# Shaping a minibinder for a 3-hydroxyacyl-[acyl-carrier-protein] dehydratase

The target is a 3-hydroxyacyl-[acyl-carrier-protein] dehydratase from Actinomycetota: MPDALPAPIHLLPHRHPFLFVDELIELTPGERVRGIWHLTGDEWFFPGHFPGEPVVPGVLQIEALAQTGACAVLAEEKFAGRIPFLTGVSGAKFRRPVIPGDTLHMEVTFGRLSARGGKGHGIATVDGETTCDVELMVVLGPAPS

The starting design is a helical minibinder of 78 residues: SEIEKQLDKFRAIYDKVKNNKIPFLTPAEKKYLLRFLKLFVDPKEIEEDGGLFDADDLKTVVGFILSMIEARKIKNQQ

In silico complex, binder last:
Amino acid sequence: MPDALPAPIHLLPHRHPFLFVDELIELTPGERVRGIWHLTGDEWFFPGHFPGEPVVPGVLQIEALAQTGACAVLAEEKFAGRIPFLTGVSGAKFRRPVIPGDTLHMEVTFGRLSARGGKGHGIATVDGETTCDVELMVVLGPAPS
Amino acid sequence: SEIEKQLDKFRAIYDKVKNNKIPFLTPAEKKYLLRFLKLFVDPKEIEEDGGLFDADDLKTVVGFILSMIEARKIKNQQ
């Protein structure tokens, strides 16, 4: 039996405090990925966003989706070690707030990828309800020498 | 076409880097940029992309690479 899916830190360079995907629950390299982010309320951004009314900043849902999507891209052997630059965000809609105690489910799907990268469609949900819907453009820089 | 206009921009940048027309770049930066630009100028890479990156996408990437080069100018001249 294959073991559990790779941890995001084994695919991504991101680390605390700027890592917003806790685990992967589905991974098809280069095609699609599902990840989970558990919001406990102890996250560093809640005291300032907003004092007395904690809510995940919408832009951090986009970042979480981008990190989750990068897992799918970097899991593909021919893209391993490349630098996934987020060069475009379009059509972002934030349909519900995400608050402490929520579990954010993230899905990113890519159509075709080329050696240049491609476009991913990110959808985040809490309890089956869409919280974020966005198009992401990723350009793959060469691996650092 | 609009795509070809953007590819011509990549080709111009590639030629400048390859021919040492950007003197503030270190050898390592030159090598990295040439590998990056090859994704957009090599006929084999253009064919394999098959129009996945449209003209607006390519325009965005041109700007991104030019900004990387400008950042190196500032860093390496100071």
């Amino acid at each position: 039996m294959p073991d559990a899916l790779p941890a995001p830190i084994h695919l991504l360079p991101h680390r605390h405090p700027f890592l917003f995907v806790d685990e992967l629950i589905e991974l098809t390299p280069g095609e699609r990925v599902r990840g989970i982010w558990h919001l406990t309320g102890d996250e560093w951004f809640f005291p300032g966003h907003f004092p007395g009314e904690p809510v995940v900043p919408g832009v951090l849902q986009i970042e979480a989706l981008a990190q989750t999507g990068a897992c799918a891209v970097l899991a593909e052997e021919k893209f391993a070690g490349r630098i996934p630059f987020l060069t475009g965000v379009s059509g972002a809609k934030f349909r519900r707030p995400v608050i402490p105690g929520d579990t954010l489910h993230m899905e990113v799907t890519f159509g075709r990828l080329s050696a240049r990268g491609g476009k991913g469609h990110g959808i985040a949900t809490v309890d089956g309800e869409t919280t974020c819907d966005v198009e992401l453009m990723v350009v793959l820089g060469p691996a650092p020498s | 076409s609009e795509i070809e206009k953007q590819l011509d921009k990549f080709r111009a940048i590639y030629d400048k880097v390859k021919n040492n027309k950007i003197p503030f770049l270190t050898p390592a930066e030159k090598k990295y940029l040439l590998r990056f630009l090859k994704l957009f100028v090599d006929p084999k890479e253009i064919e394999e992309d098959g129009g996945l990156f449209d003209a607006d996408d390519l325009k965005t990437v041109v700007g991104f690479i030019l900004s990387m080069i400008e950042a190196r100018k500032i860093k390496n001249q100071q």

The site combines a largely nonpolar strand surface (Phe85, Thr87, Met137, Val139, Gly141), the terminal segment beginning at Pro142, and a basic stretch from Arg112 to Lys119. Initially, binder helix 2 runs past Pro142 and Arg116, helix 3 and the following loop meet the basic stretch, and helix 4 covers the strands. Below, every residue numbered above 78 belongs to the target, and all others to the binder.

All structures and effects described here are computed, and binding was never measured. Each design is built from and compared with the reference, the best design so far.

## 1. R35E/L52E

This design is a poorer predicted binder than the start, which remains the reference. Glu35 in helix 2 still touches target Pro142 but lacks the arginine's hydrogen bond to the Ala143 backbone. In the loop, Leu52 lies against Arg112 and Leu113, whereas Glu52 only grazes the area. Binder Asp49 also loses its hydrogen bond to Ser114.

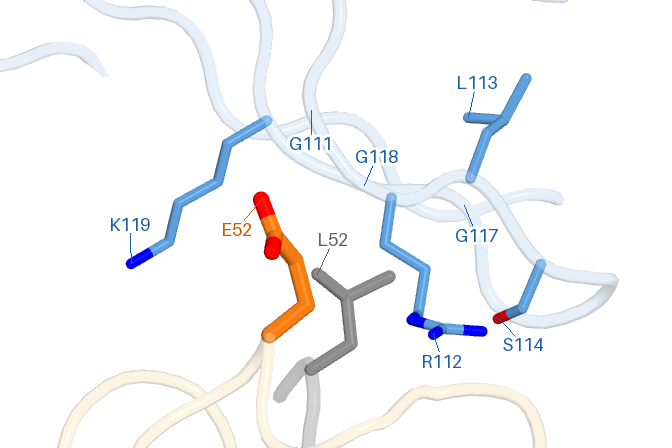
L52E near target Arg112, Leu113 and Lys119, with the old side chain gray, the new one orange and target residues blue. These views use one predicted model apiece and draw its polar contacts as dashes; only those that persist from model to model count as bonds in the text.

## 2. I46Y/D54L

Predicted binding is greatly reduced, and both edits are dropped. Ile46 in helix 3 and Asp54 in the loop only brush target Arg116 and Lys119, respectively. The variant cannot be placed reliably, and such faint contacts do not explain why.

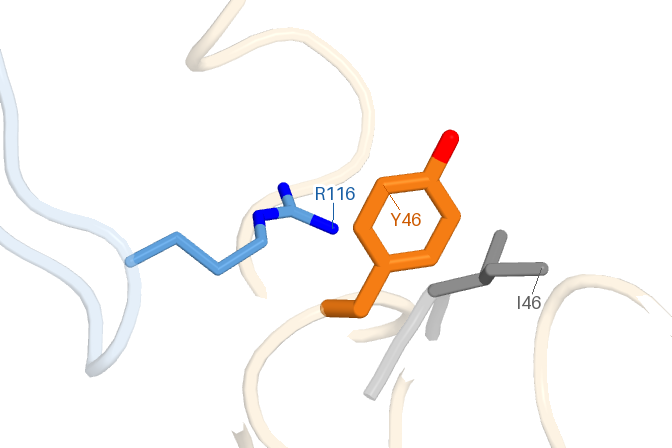
I46Y beside target Arg116.

## 3. F40W/E45G/L52F

These edits are predicted to destabilize the complex severely and are not kept. In the reference, Phe40 rests against target Arg116 and Leu52 against Arg112. Glycine at 45 could loosen helix 3, or a ring at 52 could crowd the loop, but no dependable structure emerges.

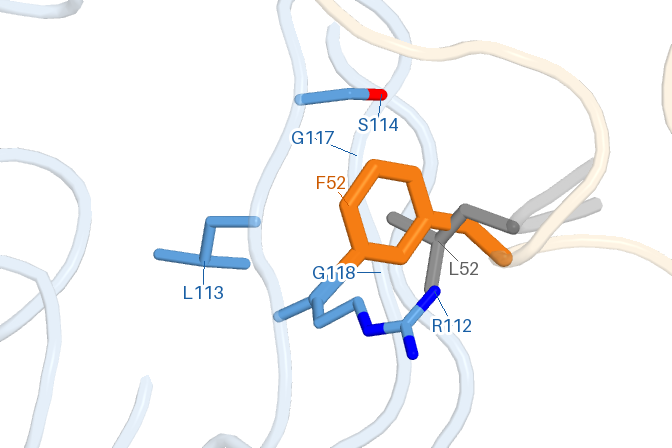
L52F with target Arg112, Leu113 and Ser114.

## 4. K16Y/Y32W/F40W

The design is predicted to bind more tightly and becomes the reference. In helix 2, Trp32 preserves the tyrosine's hydrogen bond to the target Pro142 backbone while spreading onto Ile83, Phe85 and Gly141. Trp40 keeps Arg116 and adds Val139. The larger rings plausibly cover more nonpolar surface, though neither is tested alone. Position 16, in helix 1, makes no lasting target contact with either side chain.

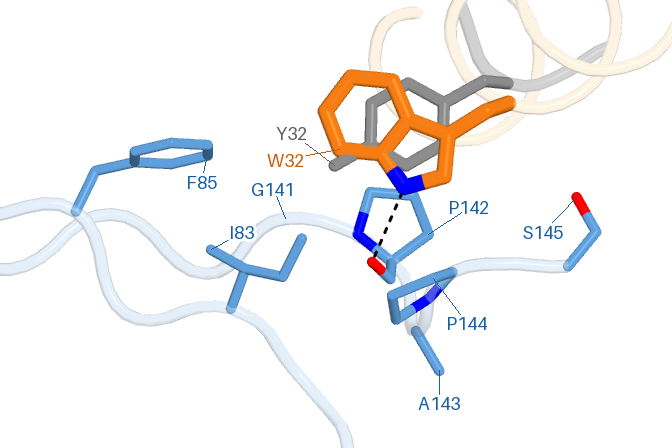
Y32W among target Ile83, Phe85, Gly141 and Pro142.

## 5. E48D/V61I

Predicted binding is essentially unchanged, so the reference stands. The hydrogen bond from position 48 to target Arg112 uses the binder's backbone and survives the shorter side chain. Ile61 in helix 4 reaches Val139 more fully than valine does, without evident benefit.

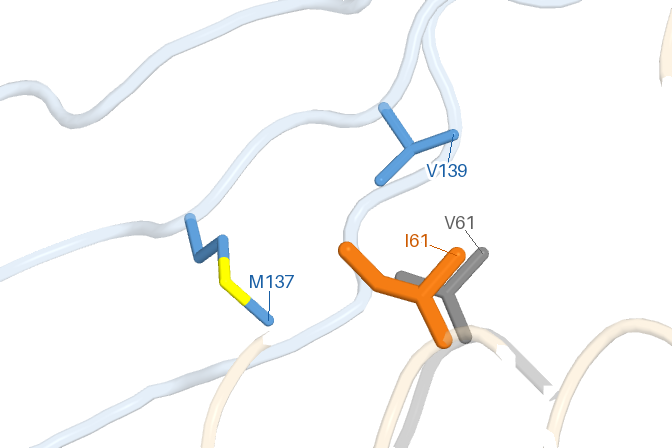
V61I near target Met137 and Val139.

## 6. R35E/W40F/L52E

This variant is predicted to bind more weakly and is set aside. Phe40 touches target Arg116 and Val139 just as tryptophan does, and Glu52 shifts from Gly118 to Arg112. As in design 1, the hydrogen bonds from position 35 to Ala143 and from Asp49 to Ser114 disappear. A charge complementary to the basic stretch is evidently no guarantee of a gain.

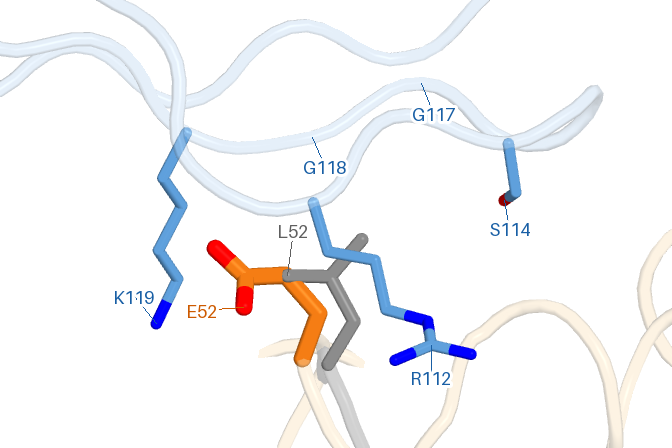
L52E with target Arg112, Ser114 and Gly118.

## 7. D49Q/L58E

Predicted binding is reduced, and the reference stays. Asp49 in helix 3 both hydrogen-bonds to target Ser114 and forms a salt bridge with Arg116; neutral Gln49 does neither. Glu58 in helix 4 supplies its own bridge to Arg116, which suggests that the placement of the carboxylate matters as well as its charge.

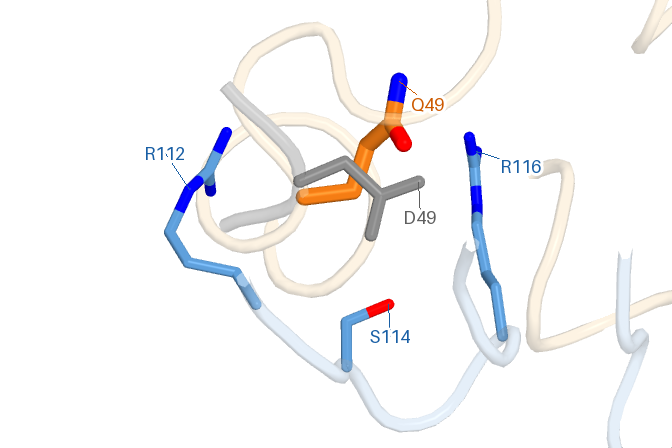
D49Q with target Arg112, Ser114 and Arg116.

## 8. R35Y/W40D/E45Q

The result is a much poorer predicted binder, and it is discarded. Its position on the target is uncertain. Replacing Trp40 with a small acid removes a ring from target Arg116 and Val139, a plausible cost, but the other edits may contribute.

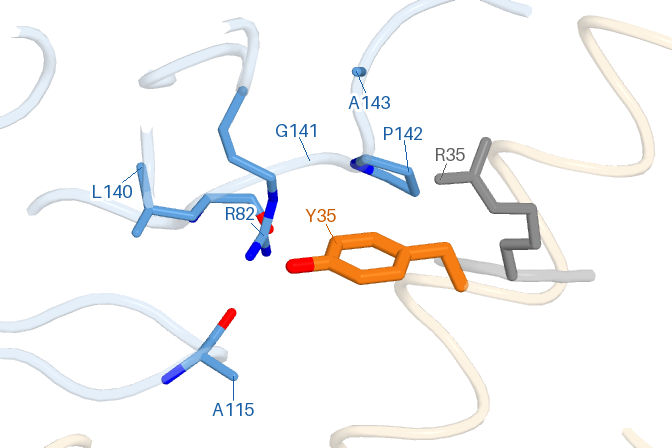
R35Y, laid onto the earlier design's pose, near target Pro142 and Ala143.

## 9. W32M/D49N

This pair is predicted to weaken binding greatly and is not retained. No reliable complex is obtained. Methionine lacks the broad ring that Trp32 lays across target Phe85 and Pro142, and asparagine lacks the charge that Asp49 offers Arg116.

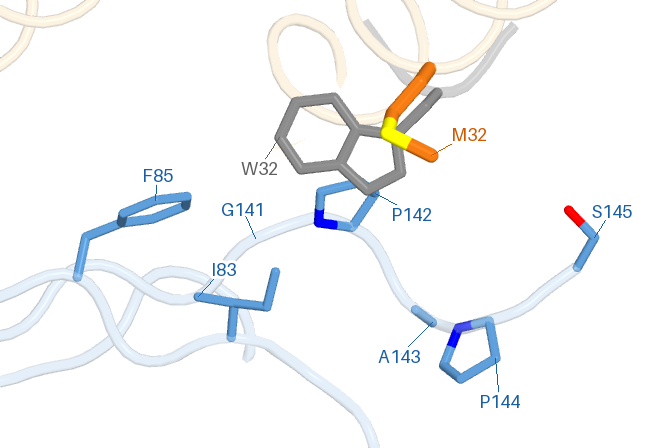
W32M with target Ile83, Phe85 and Pro142.

## 10. F36W/D57A/L58K

Predicted binding falls sharply, leaving the reference in place. Phe36 in helix 2 sits among target Phe85, Val139, Gly141 and Pro142, where tryptophan may be too large. In helix 4, Ala57 cannot keep the salt bridge to Lys119, and Lys58 brings positive charge near Arg116. Without a trustworthy structure, these remain possibilities.

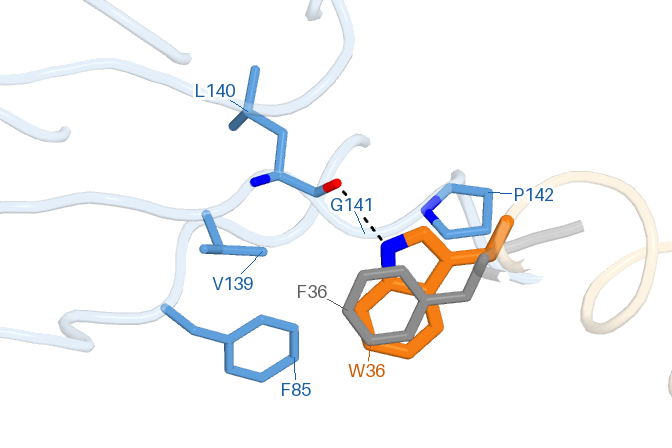
F36W among target Phe85, Val139, Gly141 and Pro142.

## 11. E45Q/G50S

These edits are predicted to stabilize the complex, and both pass into the reference. Gln45 in helix 3 settles against target Arg116, which the glutamate only skims, and binder Leu39 joins it. In the loop, the Ser50 backbone takes over the hydrogen bond to Arg112 from the Asp49 backbone. Serine, being less flexible than glycine, may help fix this turn.

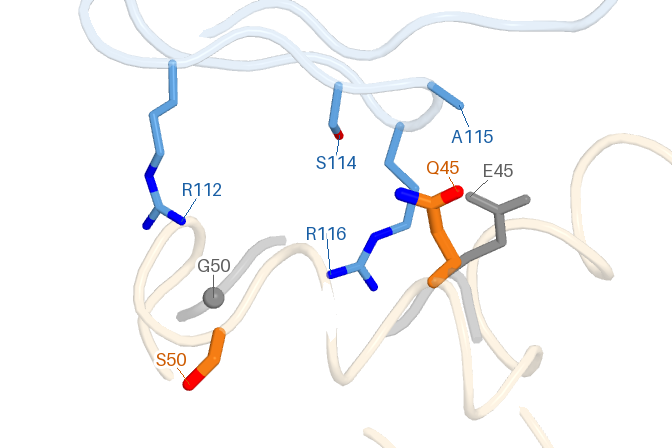
E45Q and G50S with target Arg112, Ser114 and Arg116.

## 12. L39F/L52E/F53I

The design is predicted to bind far more weakly and goes no further. In the reference, Leu39 flanks target Arg116, Leu52 meets Arg112, and Phe53 spans Arg116, Gly117, Gly118 and Met137. Glycines expose flat backbone that a ring may cover better than branched isoleucine, but the variant has no well-defined placement to confirm this.

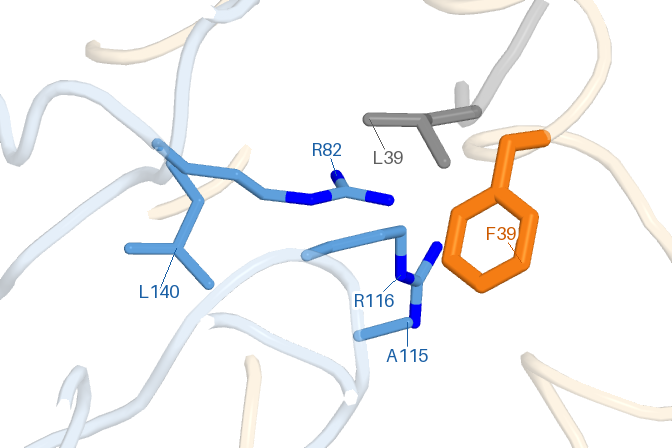
L39F near target Ala115, Arg116 and Leu140.

## 13. R35E/F64L/M68Q

Predicted binding is improved, and this design becomes the reference. In helix 4, Leu64 keeps target Phe85 and exchanges Thr87 for Val139, while Gln68 reaches Phe85 where methionine has no steady contact. Glu35 gives up the hydrogen bond to the Ala143 backbone, but Trp32 now makes one and extends over Pro144 and Ser145. R35E also appears in designs 1 and 6, so it is compatible with either outcome.

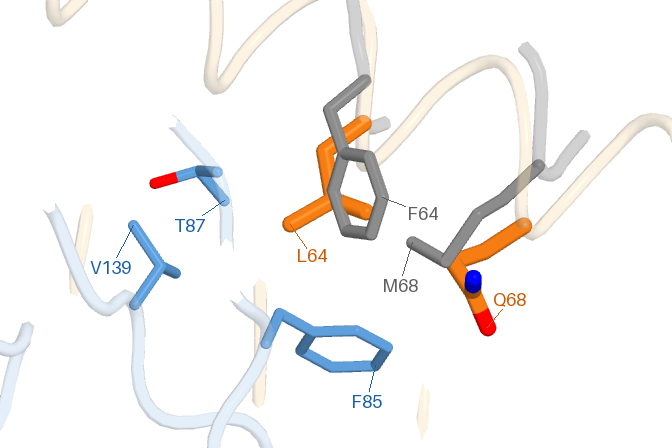
F64L and M68Q with target Phe85, Thr87 and Val139.

## 14. W32Q/G51E/Q68L

This is a far poorer predicted binder, and none of its edits is kept. Gln32 merely skirts the target's terminal segment, losing the hydrogen bonds to the Pro142 and Ala143 backbone, and binder Phe36 parts from Phe85. Leu68 still touches Phe85, and Glu51 in the loop gains a salt bridge with Arg112, apparently too little to offset the missing ring.

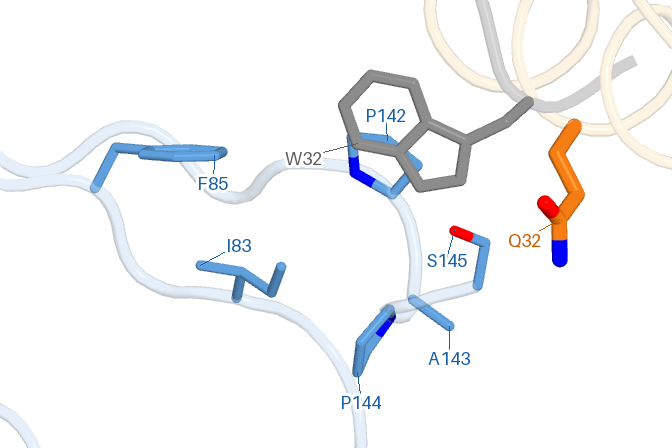
W32Q with target Phe85, Pro142, Ala143 and Ser145.

## 15. F36I/L52M/T60K

The complex is predicted to be strongly destabilized, so the reference holds. Ile36 retains target Gly141 and Pro142 but no longer reaches Phe85 or Val139, and Trp32 loses its hydrogen bond to Pro142. Met52 adds Gly118, while Lys60 in helix 4 nearly loses Thr87. An underfilled space at position 36 is a likely contributor.

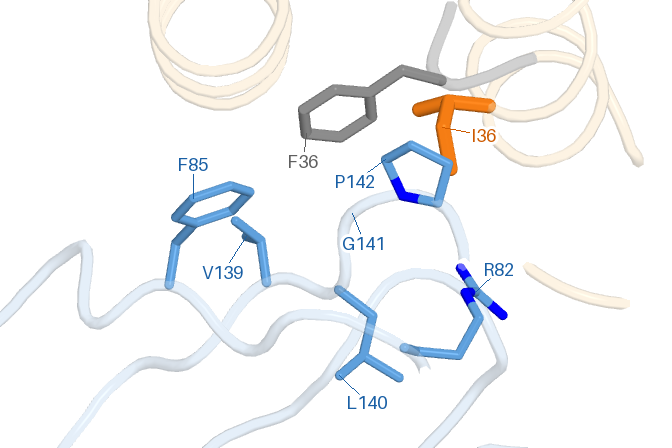
F36I among target Phe85, Val139, Gly141 and Pro142.

## 16. F36Y/E48D/S50W

Predicted binding drops steeply, and the edits are dropped too. Tyr36 gains a hydrogen bond to the target Leu140 backbone but leaves Phe85 and Val139, as if the hydroxyl redirects the ring. The Trp32–Pro142 hydrogen bond and Asp57–Lys119 salt bridge also vanish. Asp48 and Trp50 relate to Arg112 much as their predecessors do.

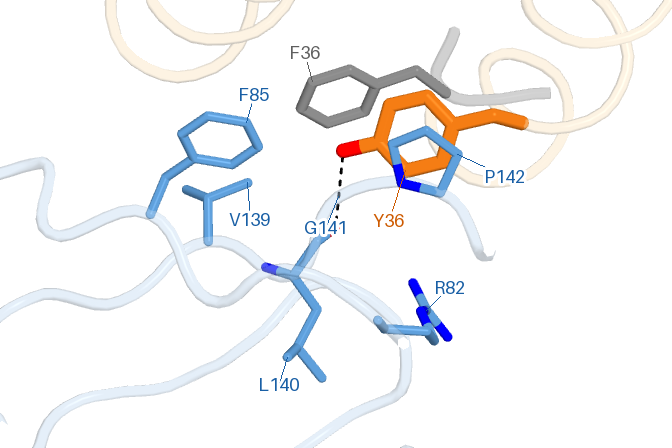
F36Y with target Phe85, Val139, Leu140 and Pro142.

## 17. I46Q/D49Q/D57W

Much weaker binding is predicted, and the reference is unchanged. The variant finds no convincing position. It removes the carboxylates that pair with target Arg116 and Lys119, which may cost the binder its hold on the basic stretch.

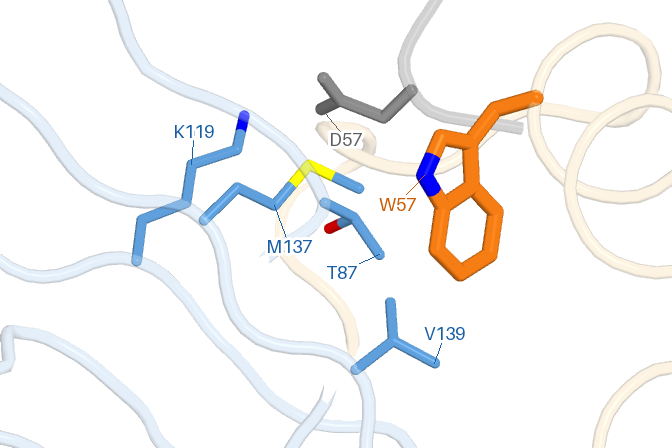
D57W, laid onto the earlier design's pose, near target Lys119 and Met137.

## 18. W32I/D49E

This design is predicted to bind far more weakly and is not adopted. Glu49 preserves both the hydrogen bond to target Ser114 and the salt bridge with Arg116. Ile32 touches Pro142 and Ser145 but loses Phe85, Pro144 and the hydrogen bonds, and binder Phe36 and Gln68 also leave Phe85. The contacts thus point toward position 32.

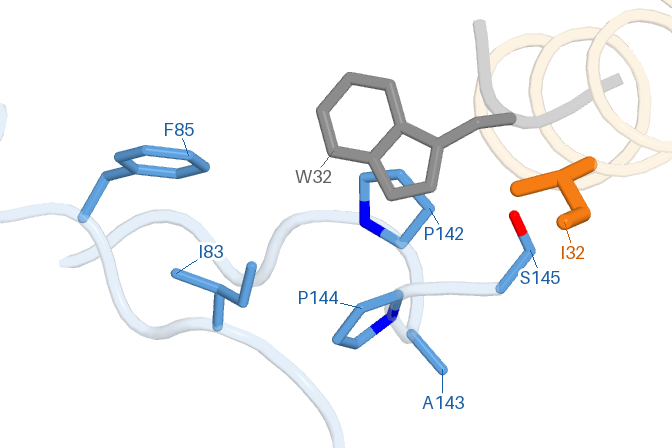
W32I with target Phe85, Pro142 and Ser145.

## The final design

Design 13 is the best overall, a far better predicted binder than the start, with a confidently modelled interface. It carries K16Y/Y32W/R35E/F40W/E45Q/G50S/F64L/M68Q: SEIEKQLDKFRAIYDYVKNNKIPFLTPAEKKWLLEFLKLWVDPKQIEEDSGLFDADDLKTVVGLILSQIEARKIKNQQ

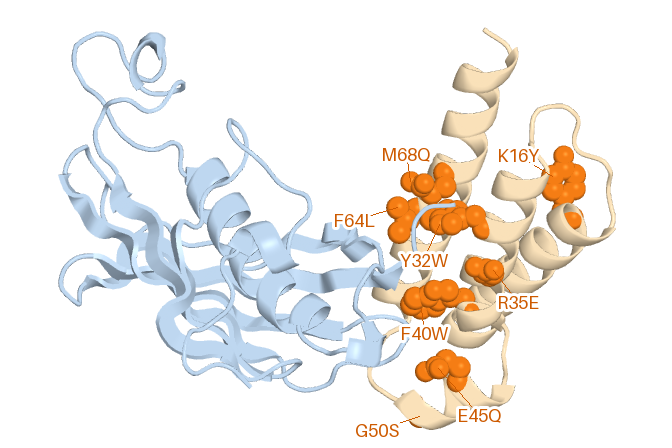
The final complex, with the target pale blue, the binder pale orange and side chains that differ from the start as orange spheres.

## What the target wants

Edits always come in groups here, so single-position preferences are inferences. At target Phe85 and the terminal segment, the predictions favor tryptophan at binder position 32, offering a broad ring and hydrogen bonding to the backbone, with phenylalanine at 36 reaching Phe85 and Val139. Leu64 and Gln68 complete the cover over Phe85.

Around target Arg116, they favor Leu39, Trp40, Gln45 and Phe53, together with aspartate at 49 to engage both Ser114 and Arg116. Asp57 pairs with Lys119, while the Ser50 backbone and Leu52 hold Arg112.

The predictions disfavor designs with nonaromatic residues at 32, any tested replacement of Phe36, neutral residues at 49 or 57, or glutamate at 52. New salt bridges elsewhere do not appear to compensate for disturbing the aromatic contacts or the existing charge pairs.